User: The target is the oxidative damage protection protein from Endozoicomonas.

Target sequence: MTRMVHCVRLKKEAEGLMVPPLPGPKGQWVFENVSQEAWTEWQIHQTRLINEKHLNLMQPEARQYLTEQMDKYFKGEAVDAADGYVPETK

Starting binder: GEEEEEEEEEYEFENEEEREEVLYWLKWQFENDYDLFISLGSPRQRRKLEELAEYIEEALETEDFKAYHKLMRRFLRMGDRVLEEWERRQ

Computed backbone of the complex, before any changes:
């Protein structure tokens, strides 16, 4: 089954998510406004942030940081780069 | 053990409500990452991810946050390799 949304990140109609990816109002907003492609892009970035910055998810500062970066991503604001990521090919 | 690391930090929750909120957050983080990595992984990678996921699920059920942290760190490193290989195919 293909569900289409107008993806605020891609600025076009694209395949949406099958279920909300987060609980509560943020999850519902993403479900209605963000495509699978854009969500996957955020997930990749989040994985890199956690790995490169050695975030301890038990720490409230780490969880708050990730929430703030996700909010910026959804709003189209600049997000932090994952430190230490260097493309291997030149 | 003989390969000890002293980077592990213990965090003690202030109350039961904080503990439950953290547990809920950790569960959602794991489930989202699991879905992503499984969808992109090769059959061999998926088998390894599924095996590790069983231990992470046990850690969540028993509320073993130290085990969760160590296992999830491994899981995210495996996931990053899945993402890198998937990106090469694109």
């Amino acid at each position: 089954m293909t569900r289409m949304v107008h993806c605020v990140r891609l600025k076009k109609e694209a395949e949406g998510l099958m279920v909300p990816p987060l609980p509560g109002p943020k999850g519902q907003w993403v479900f209605e406004n963000v495509s699978q492609e854009a969500w996957t892009e955020w997930q990749i970035h989040q994985t890199r942030l956690i790995n490169e910055k050695h975030l301890n998810l038990m720490q409230p500062e780490a969880r708050q940081y990730l929430t703030e970066q996700m909010d910026k991503y959804f709003k189209g604001e600049a997000v932090d780069a994952a430190d230490g990521y260097v493309p291997e090919t030149k | 053990g003989e390969e000890e690391e002293e980077e592990e930090e213990e965090y003690e929750f202030e109350n039961e409500e904080e503990r439950e909120e953290v547990l809920y957050w950790l569960k959602w983080q794991f489930e989202n990452d699991y879905d992503l990595f499984i969808s992109l992984g090769s059959p061999r990678q998926r088998r390894k991810l599924e095996e590790l996921a069983e231990y992470i699920e046990e850690a969540l059920e028993t509320e073993d946050f130290k085990a969760y942290h160590k296992l999830m760190r491994r899981f995210l490193r495996m996931g990053d390799r899945v993402l890198e290989e998937w990106e090469r195919r694109q």

Advisor: All structures and binding outcomes here are computed predictions, and none is measured.

User: Step 1 makes the binder swaps V22L and H69S. V22 rests on target M58, and H69 on target N56. What happens?

Advisor: Predicted binding is improved, so this becomes the template, the design that further swaps build on. Binder L22 keeps target M58 and reaches R63, while S69 meets M58 and binder L26 loses target L57. Leucine's extra reach may help, though the swaps aren't tested separately.

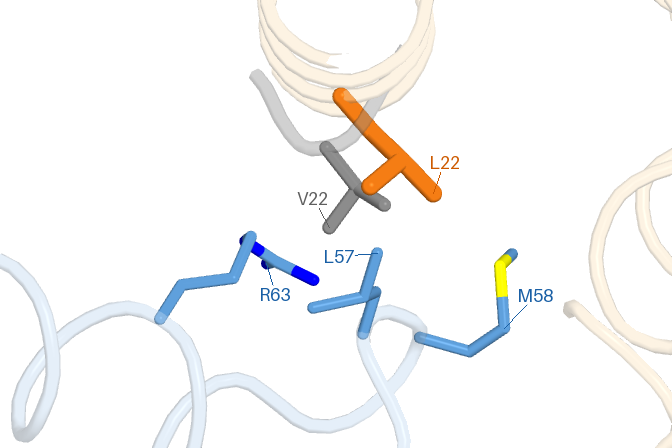
V22L is shown with the old side chain gray, the new one orange, and target L57, M58 and R63 blue. Throughout, dashed lines are the polar contacts of just the one model drawn; some don't hold up in repeat predictions, and the text doesn't count them.

User: Step 2 tries D80P and E87N in helix 3. Both acids form salt bridges with target R48, and D80 lies near the like-charged target E52.

Advisor: The pair is predicted to be strongly deleterious, and the template stays. The binder can't be placed reliably, so no contacts explain this. Proline plausibly distorts the helix, and neither replacement offers R48 a negative charge.

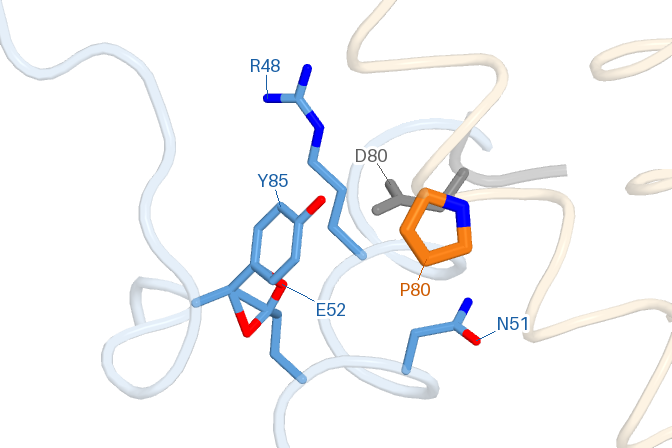
D80P is shown with target R48, N51 and E52.

User: Step 3 combines E9F, Q29H, R77E and E87D. Loop residue E9 has no lasting contact, Q29 grazes target Q46, I50 and L57, R77 grazes target N51, and E87 pairs with target R48.

Advisor: This design is predicted to bind worse and is dropped. D87 loses the salt bridge, while contacts at the other three positions are unchanged. Aspartate's shorter reach is a possible cause.

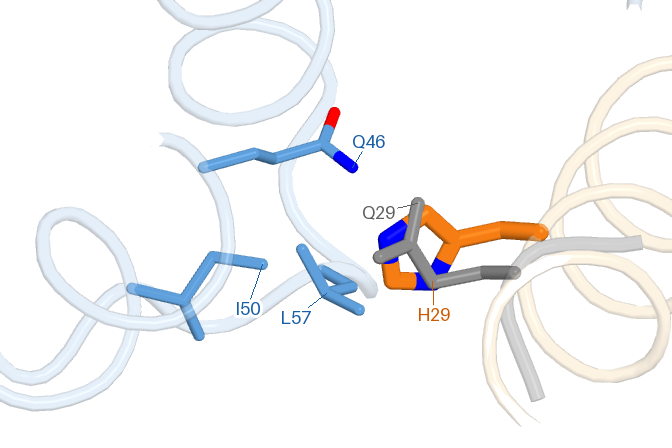
Q29H appears beside target Q46, I50 and L57.

User: What about step 4, with E5T, W25V, F65W and R73F? Loop residue E5 has no regular partner, W25 covers target L57, R63 and L66, F65 touches target M58, and R73 skims target H54, L55 and N56.

Advisor: The modelled interface deteriorates sharply, so none is kept. V25 touches only target P23. W65 retains M58, F73 skims target N51 and H54, T5 stays free, and Q29 gains a hydrogen bond to target Q46. Valine probably can't cover the patch that tryptophan does.

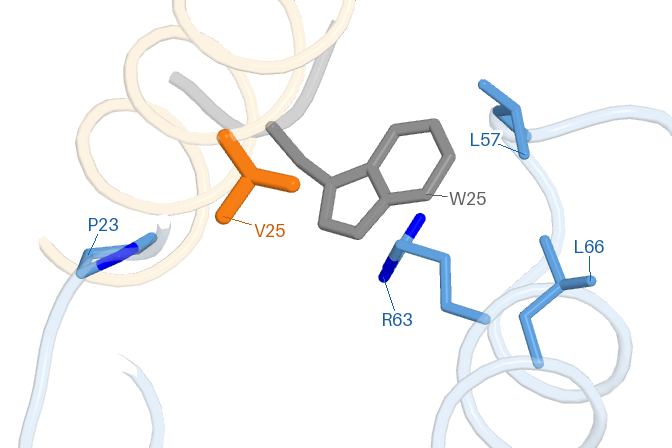
W25V is drawn with target P23, L57, R63 and L66.

User: Step 5 brings L26M, S69D, L76E and E87D. L26 and S69 touch target M58, and E87 pairs with target R48. L76 lies against target I50, its backbone hydrogen-bonded to target N51.

Advisor: Predicted binding is greatly reduced, and the template stands. M26 holds M58, but D69 only brushes it, E76 and D87 disengage, and binder D80 loses its salt bridge. Putting a charge against nonpolar I50 is a likely contributor.

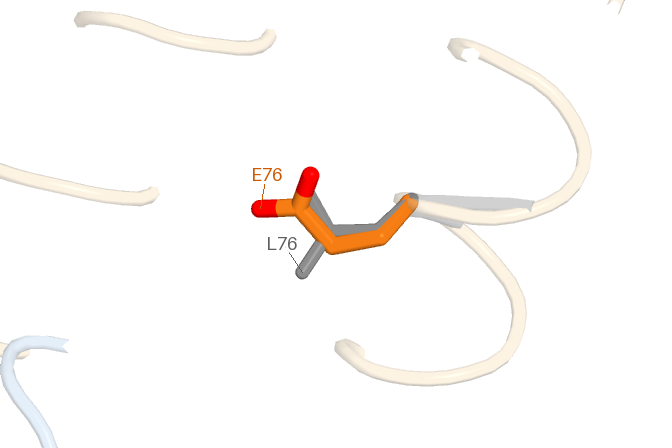
L76E is shown with the old binder overlaid on the new pose and no target residue near enough to draw.

User: Step 6 makes W28L and N32T in helix 1. W28 lies on target P21 and L22, and N32's backbone hydrogen-bonds to target Q43.

Advisor: These swaps are expected to hurt badly and are discarded. L28 has no stable contact, and T32 touches Q43 without the hydrogen bond. Leucine may be too small to span this proline-rich target loop.

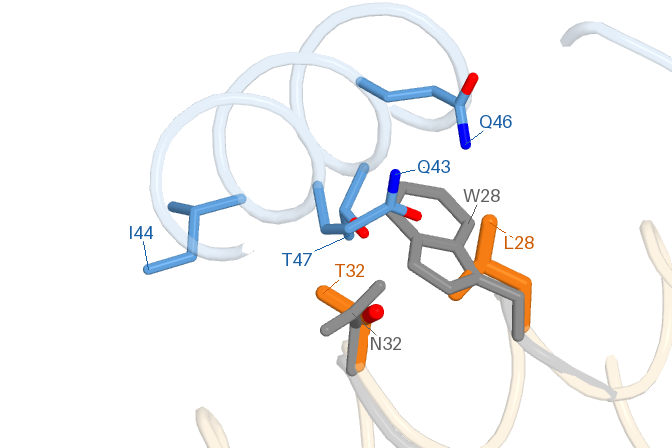
W28L and N32T appear with target Q43, I44, Q46 and T47, the old binder overlaid on the new pose.

User: Step 7 tries W25Q, W28M, Q29F and D80H. W25 covers target L57, R63 and L66, and W28 target P21 and L22. Q29 grazes target Q46, I50 and L57, while D80 pairs with target R48.

Advisor: The set is predicted to be deleterious and isn't kept. F29 takes over W25's patch, Q25 hydrogen-bonds to R63, M28 touches target L22 and P23, and H80 makes only glancing contacts. The new ring may compensate only partly for two tryptophans and a looser position 80.

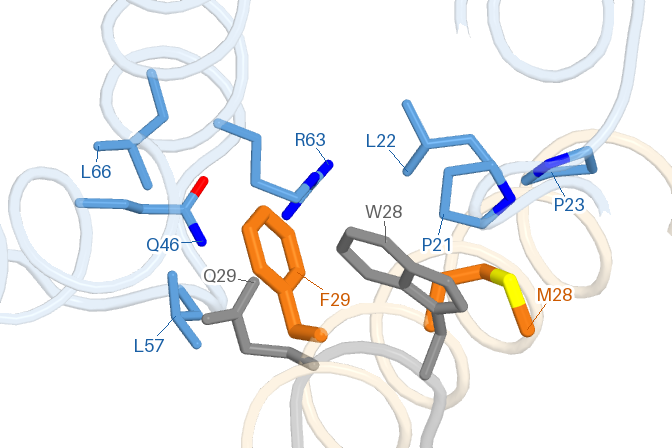
W28M and Q29F are shown among target P21, L22, P23, L57, R63 and L66.

User: Step 8 pairs L22D with N32H. Binder L22 touches target M58 and R63, and N32 has its backbone bond to target Q43. How does it fare?

Advisor: Predicted binding is reduced, leaving the template in place. D22 forms a salt bridge with R63 but loses M58, and H32 rests on target P21 without the Q43 bond. The new charge pair apparently doesn't repay those losses.

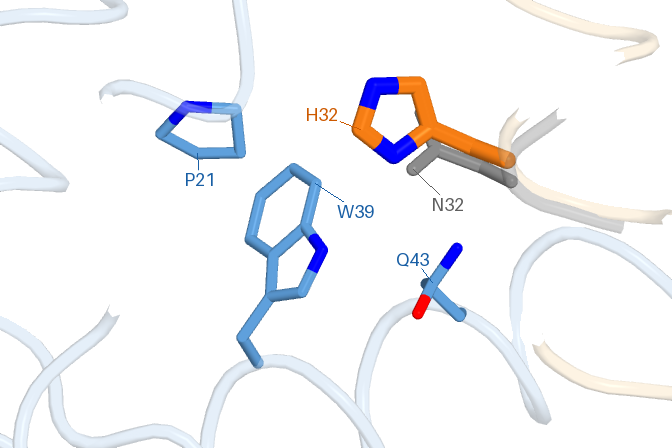
N32H is drawn beside target P21, W39 and Q43.

User: Step 9 uses N32V and R73P. N32 bonds to target Q43, and R73 lightly touches target H54, L55 and N56.

Advisor: This variant is predicted to bind much worse and is set aside. V32 contacts target W39 and Q43 without the hydrogen bond, P73 has no lasting contact, and binder L26 loses target M58. Proline may disrupt helix 3, and branched valine may suit helix 1 poorly.

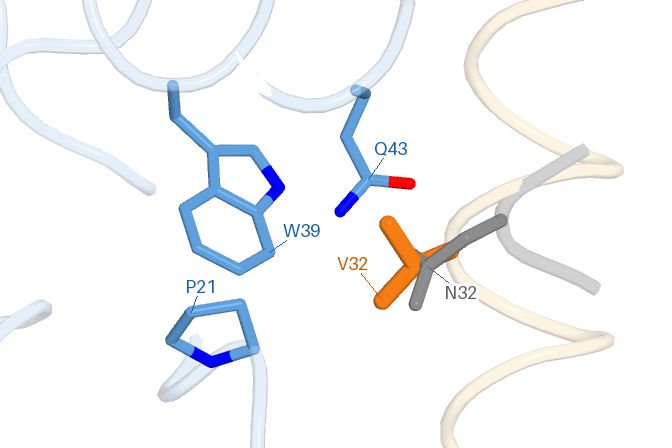
N32V appears with target P21, W39 and Q43.

User: Step 10 makes S69N and E84D in helix 3. S69 touches target M58, and E84 just reaches target R48.

Advisor: The modelled interface improves, and both swaps enter the template. N69 keeps M58, and D84 forms a salt bridge with R48. Binder Y68 also meets M58, and D80 settles against target R48 and N51. The shorter acid may place its charge better here.

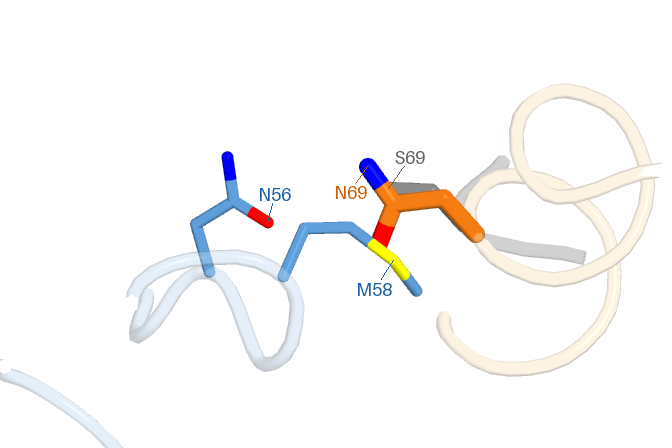
S69N is shown beside target N56 and M58.

User: Step 11 tries Y24W and N32Y. Y24 lies on target P23, while N32 now hydrogen-bonds to the backbone of target P21 as well as to Q43.

Advisor: Predicted binding is sharply reduced, so neither is kept. W24 still touches P23. Y32 contacts target P21, W39 and Q43 and hydrogen-bonds to W39, but both original bonds vanish. Asparagine's compact polar fit seems to matter more than added bulk.

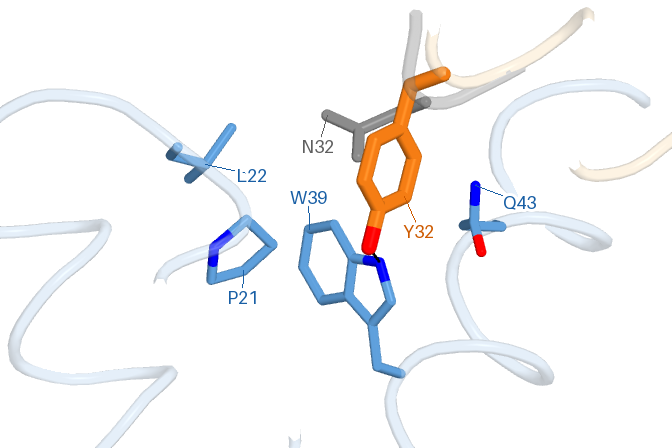
N32Y is drawn with target P21, L22, W39 and Q43.

User: Step 12 combines E9V, Y68G, D80Q and L83I. E9 is free, and Y68 touches target M58. D80 has a salt bridge to target R48 and a hydrogen bond to N51, and L83 contacts target I44, T47 and R48.

Advisor: Together they are predicted to be beneficial, and all four join the template. Q80 loses the salt bridge but keeps the hydrogen bond and both partners. I83 retains I44 and T47, V9 and G68 have no stable contact, and binder L22 regains target M58. These contacts don't clearly explain the gain, but position 80 evidently needn't be charged.

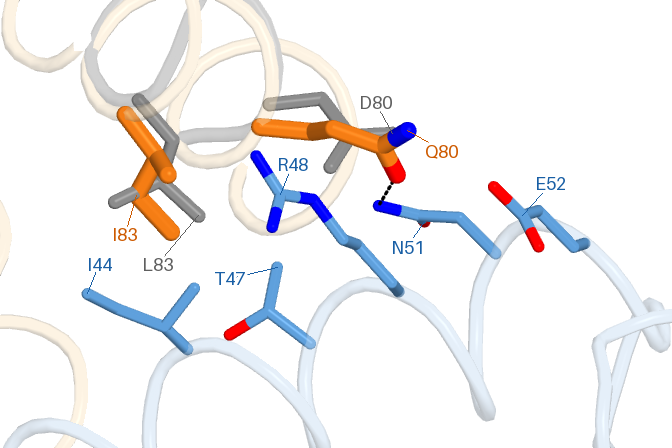
D80Q and L83I appear with target I44, T47, R48 and N51.

User: Step 13 brings W25V, Q80Y, I83L and E87D. W25 covers target L57, R63 and L66. Q80 meets target R48 and N51, I83 target I44 and T47, and E87 target R48.

Advisor: The combination is expected to hurt greatly and is dropped. V25 keeps only R63, Y80 shifts its hydrogen bond to target E52, and L83 holds the same partners. D87 does bridge to R48 here, but binder D84 no longer does. Losing tryptophan's broad surface is again a likely contributor.

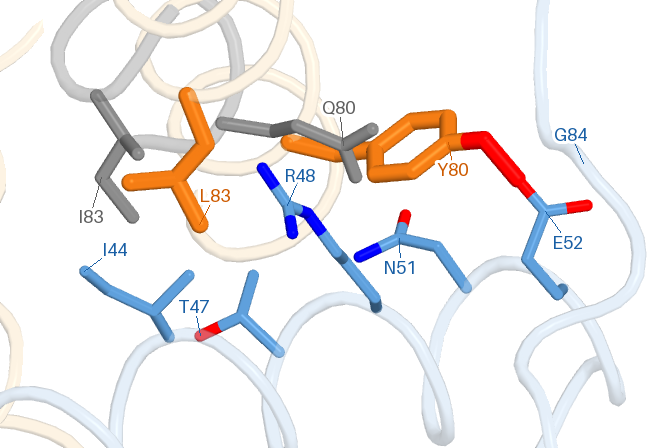
Q80Y and I83L are shown with target I44, T47, R48, N51 and E52.

User: Step 14 makes Y24A and D33F in helix 1. Y24 rests on target P23, and D33 skims target Q43 and T47.

Advisor: The modelled interface deteriorates, and the template stays. F33 lies against target Q46, T47 and I50, but A24 loses P23 and binder N32 loses its Q43 bond. Those losses probably outweigh the added packing.

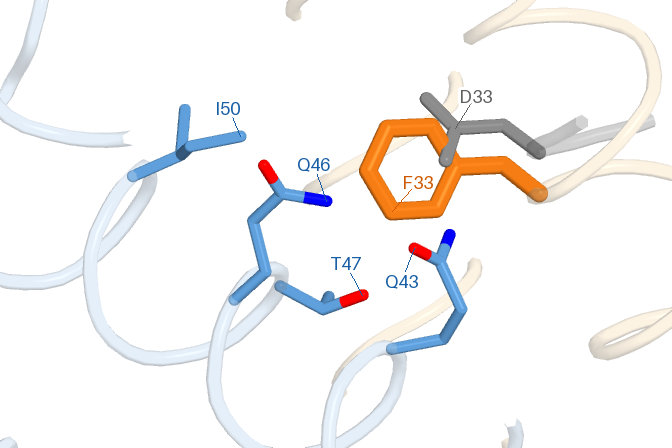
D33F is drawn among target Q43, Q46, T47 and I50.

User: Step 15 tries Y11F, D33L, L36N and I83L. Loop residue Y11 hydrogen-bonds to target N56 and touches M58. D33 skims target Q43 and T47, L36 contacts target Q43, and I83 target I44 and T47.

Advisor: The result is predicted to bind far worse and isn't kept. F11 retains only M58, while the other three keep their partners. Binder W28 loses target L22, and N32 loses its Q43 bond. Removing tyrosine's hydroxyl likely costs the N56 bond, and helix 1 may shift too.

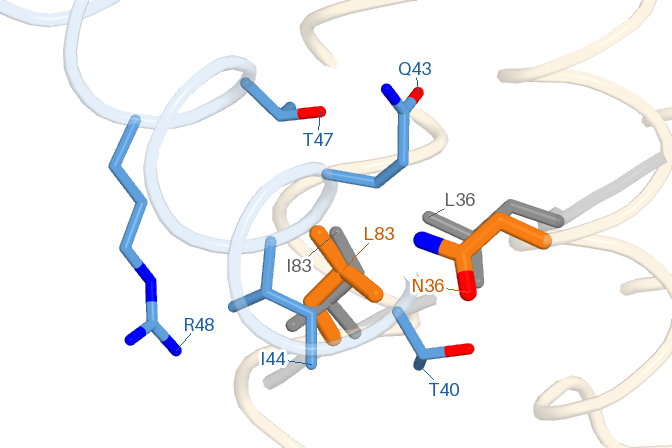
I83L and L36N appear with target Q43, I44 and T47.

User: Step 16 uses L26I, W28Y, I83H and E87W. L26 touches target M58, W28 target P21, L22 and P23, I83 target I44 and T47, and E87 target R48.

Advisor: This set is predicted to be highly deleterious and is discarded. Y28 keeps its loop contacts, but I26 only grazes M58, H83 loses T47, and W87 disengages. The lost salt bridge and looser packing plausibly share the blame.

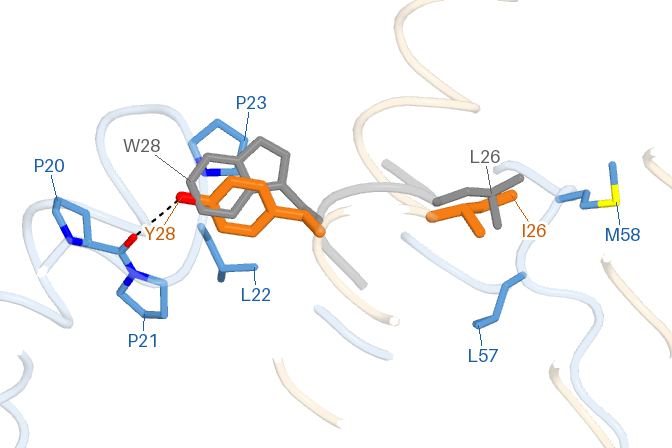
W28Y and L26I are shown with target P21, L22, P23 and M58.

User: Which design is best overall?

Advisor: The template from step 12, which is predicted to bind far better than the start and has a confidently modelled interface. It carries E9V, V22L, Y68G, H69N, D80Q, L83I and E84D.

Final binder: GEEEEEEEVEYEFENEEEREELLYWLKWQFENDYDLFISLGSPRQRRKLEELAEYIEEALETEDFKAGNKLMRRFLRMGQRVIDEWERRQ

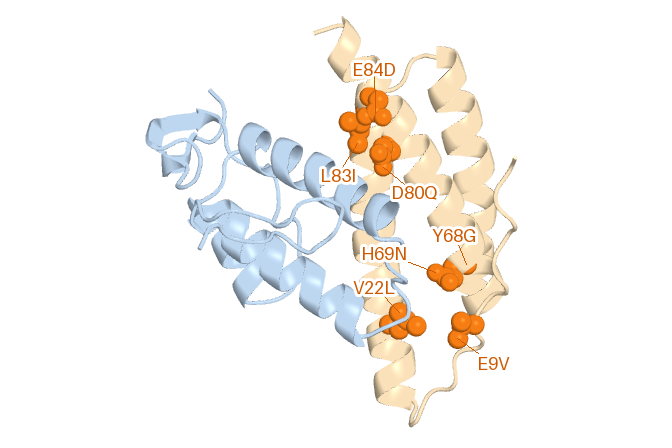
The final complex shows the target in pale blue, the binder in pale orange, and side chains that differ from the start as orange spheres.

User: What does this target want from a binder?

Advisor: The swaps come in groups, so individual roles are inferred. On binder helix 1, the predictions favor large aromatics: W25 over target L57, R63 and L66, and Y24 and W28 on the target's P21 to P23 loop. They also favor compact, polar N32, bonded to target P21 and Q43. Binder L22, L26 and F65 give target M58 nonpolar company, while Y11 and N69 hydrogen-bond to target N56.

On helix 3, they favor aliphatic L76 against target I50 and I83 against target I44 and T47, polar Q80 for target N51, and the acids D84 and E87 for target R48.

They disfavor prolines in helix 3, a charge at 76, much smaller side chains at 24, 25 or 28, and replacing N32 or E87, even when the swaps add contacts elsewhere.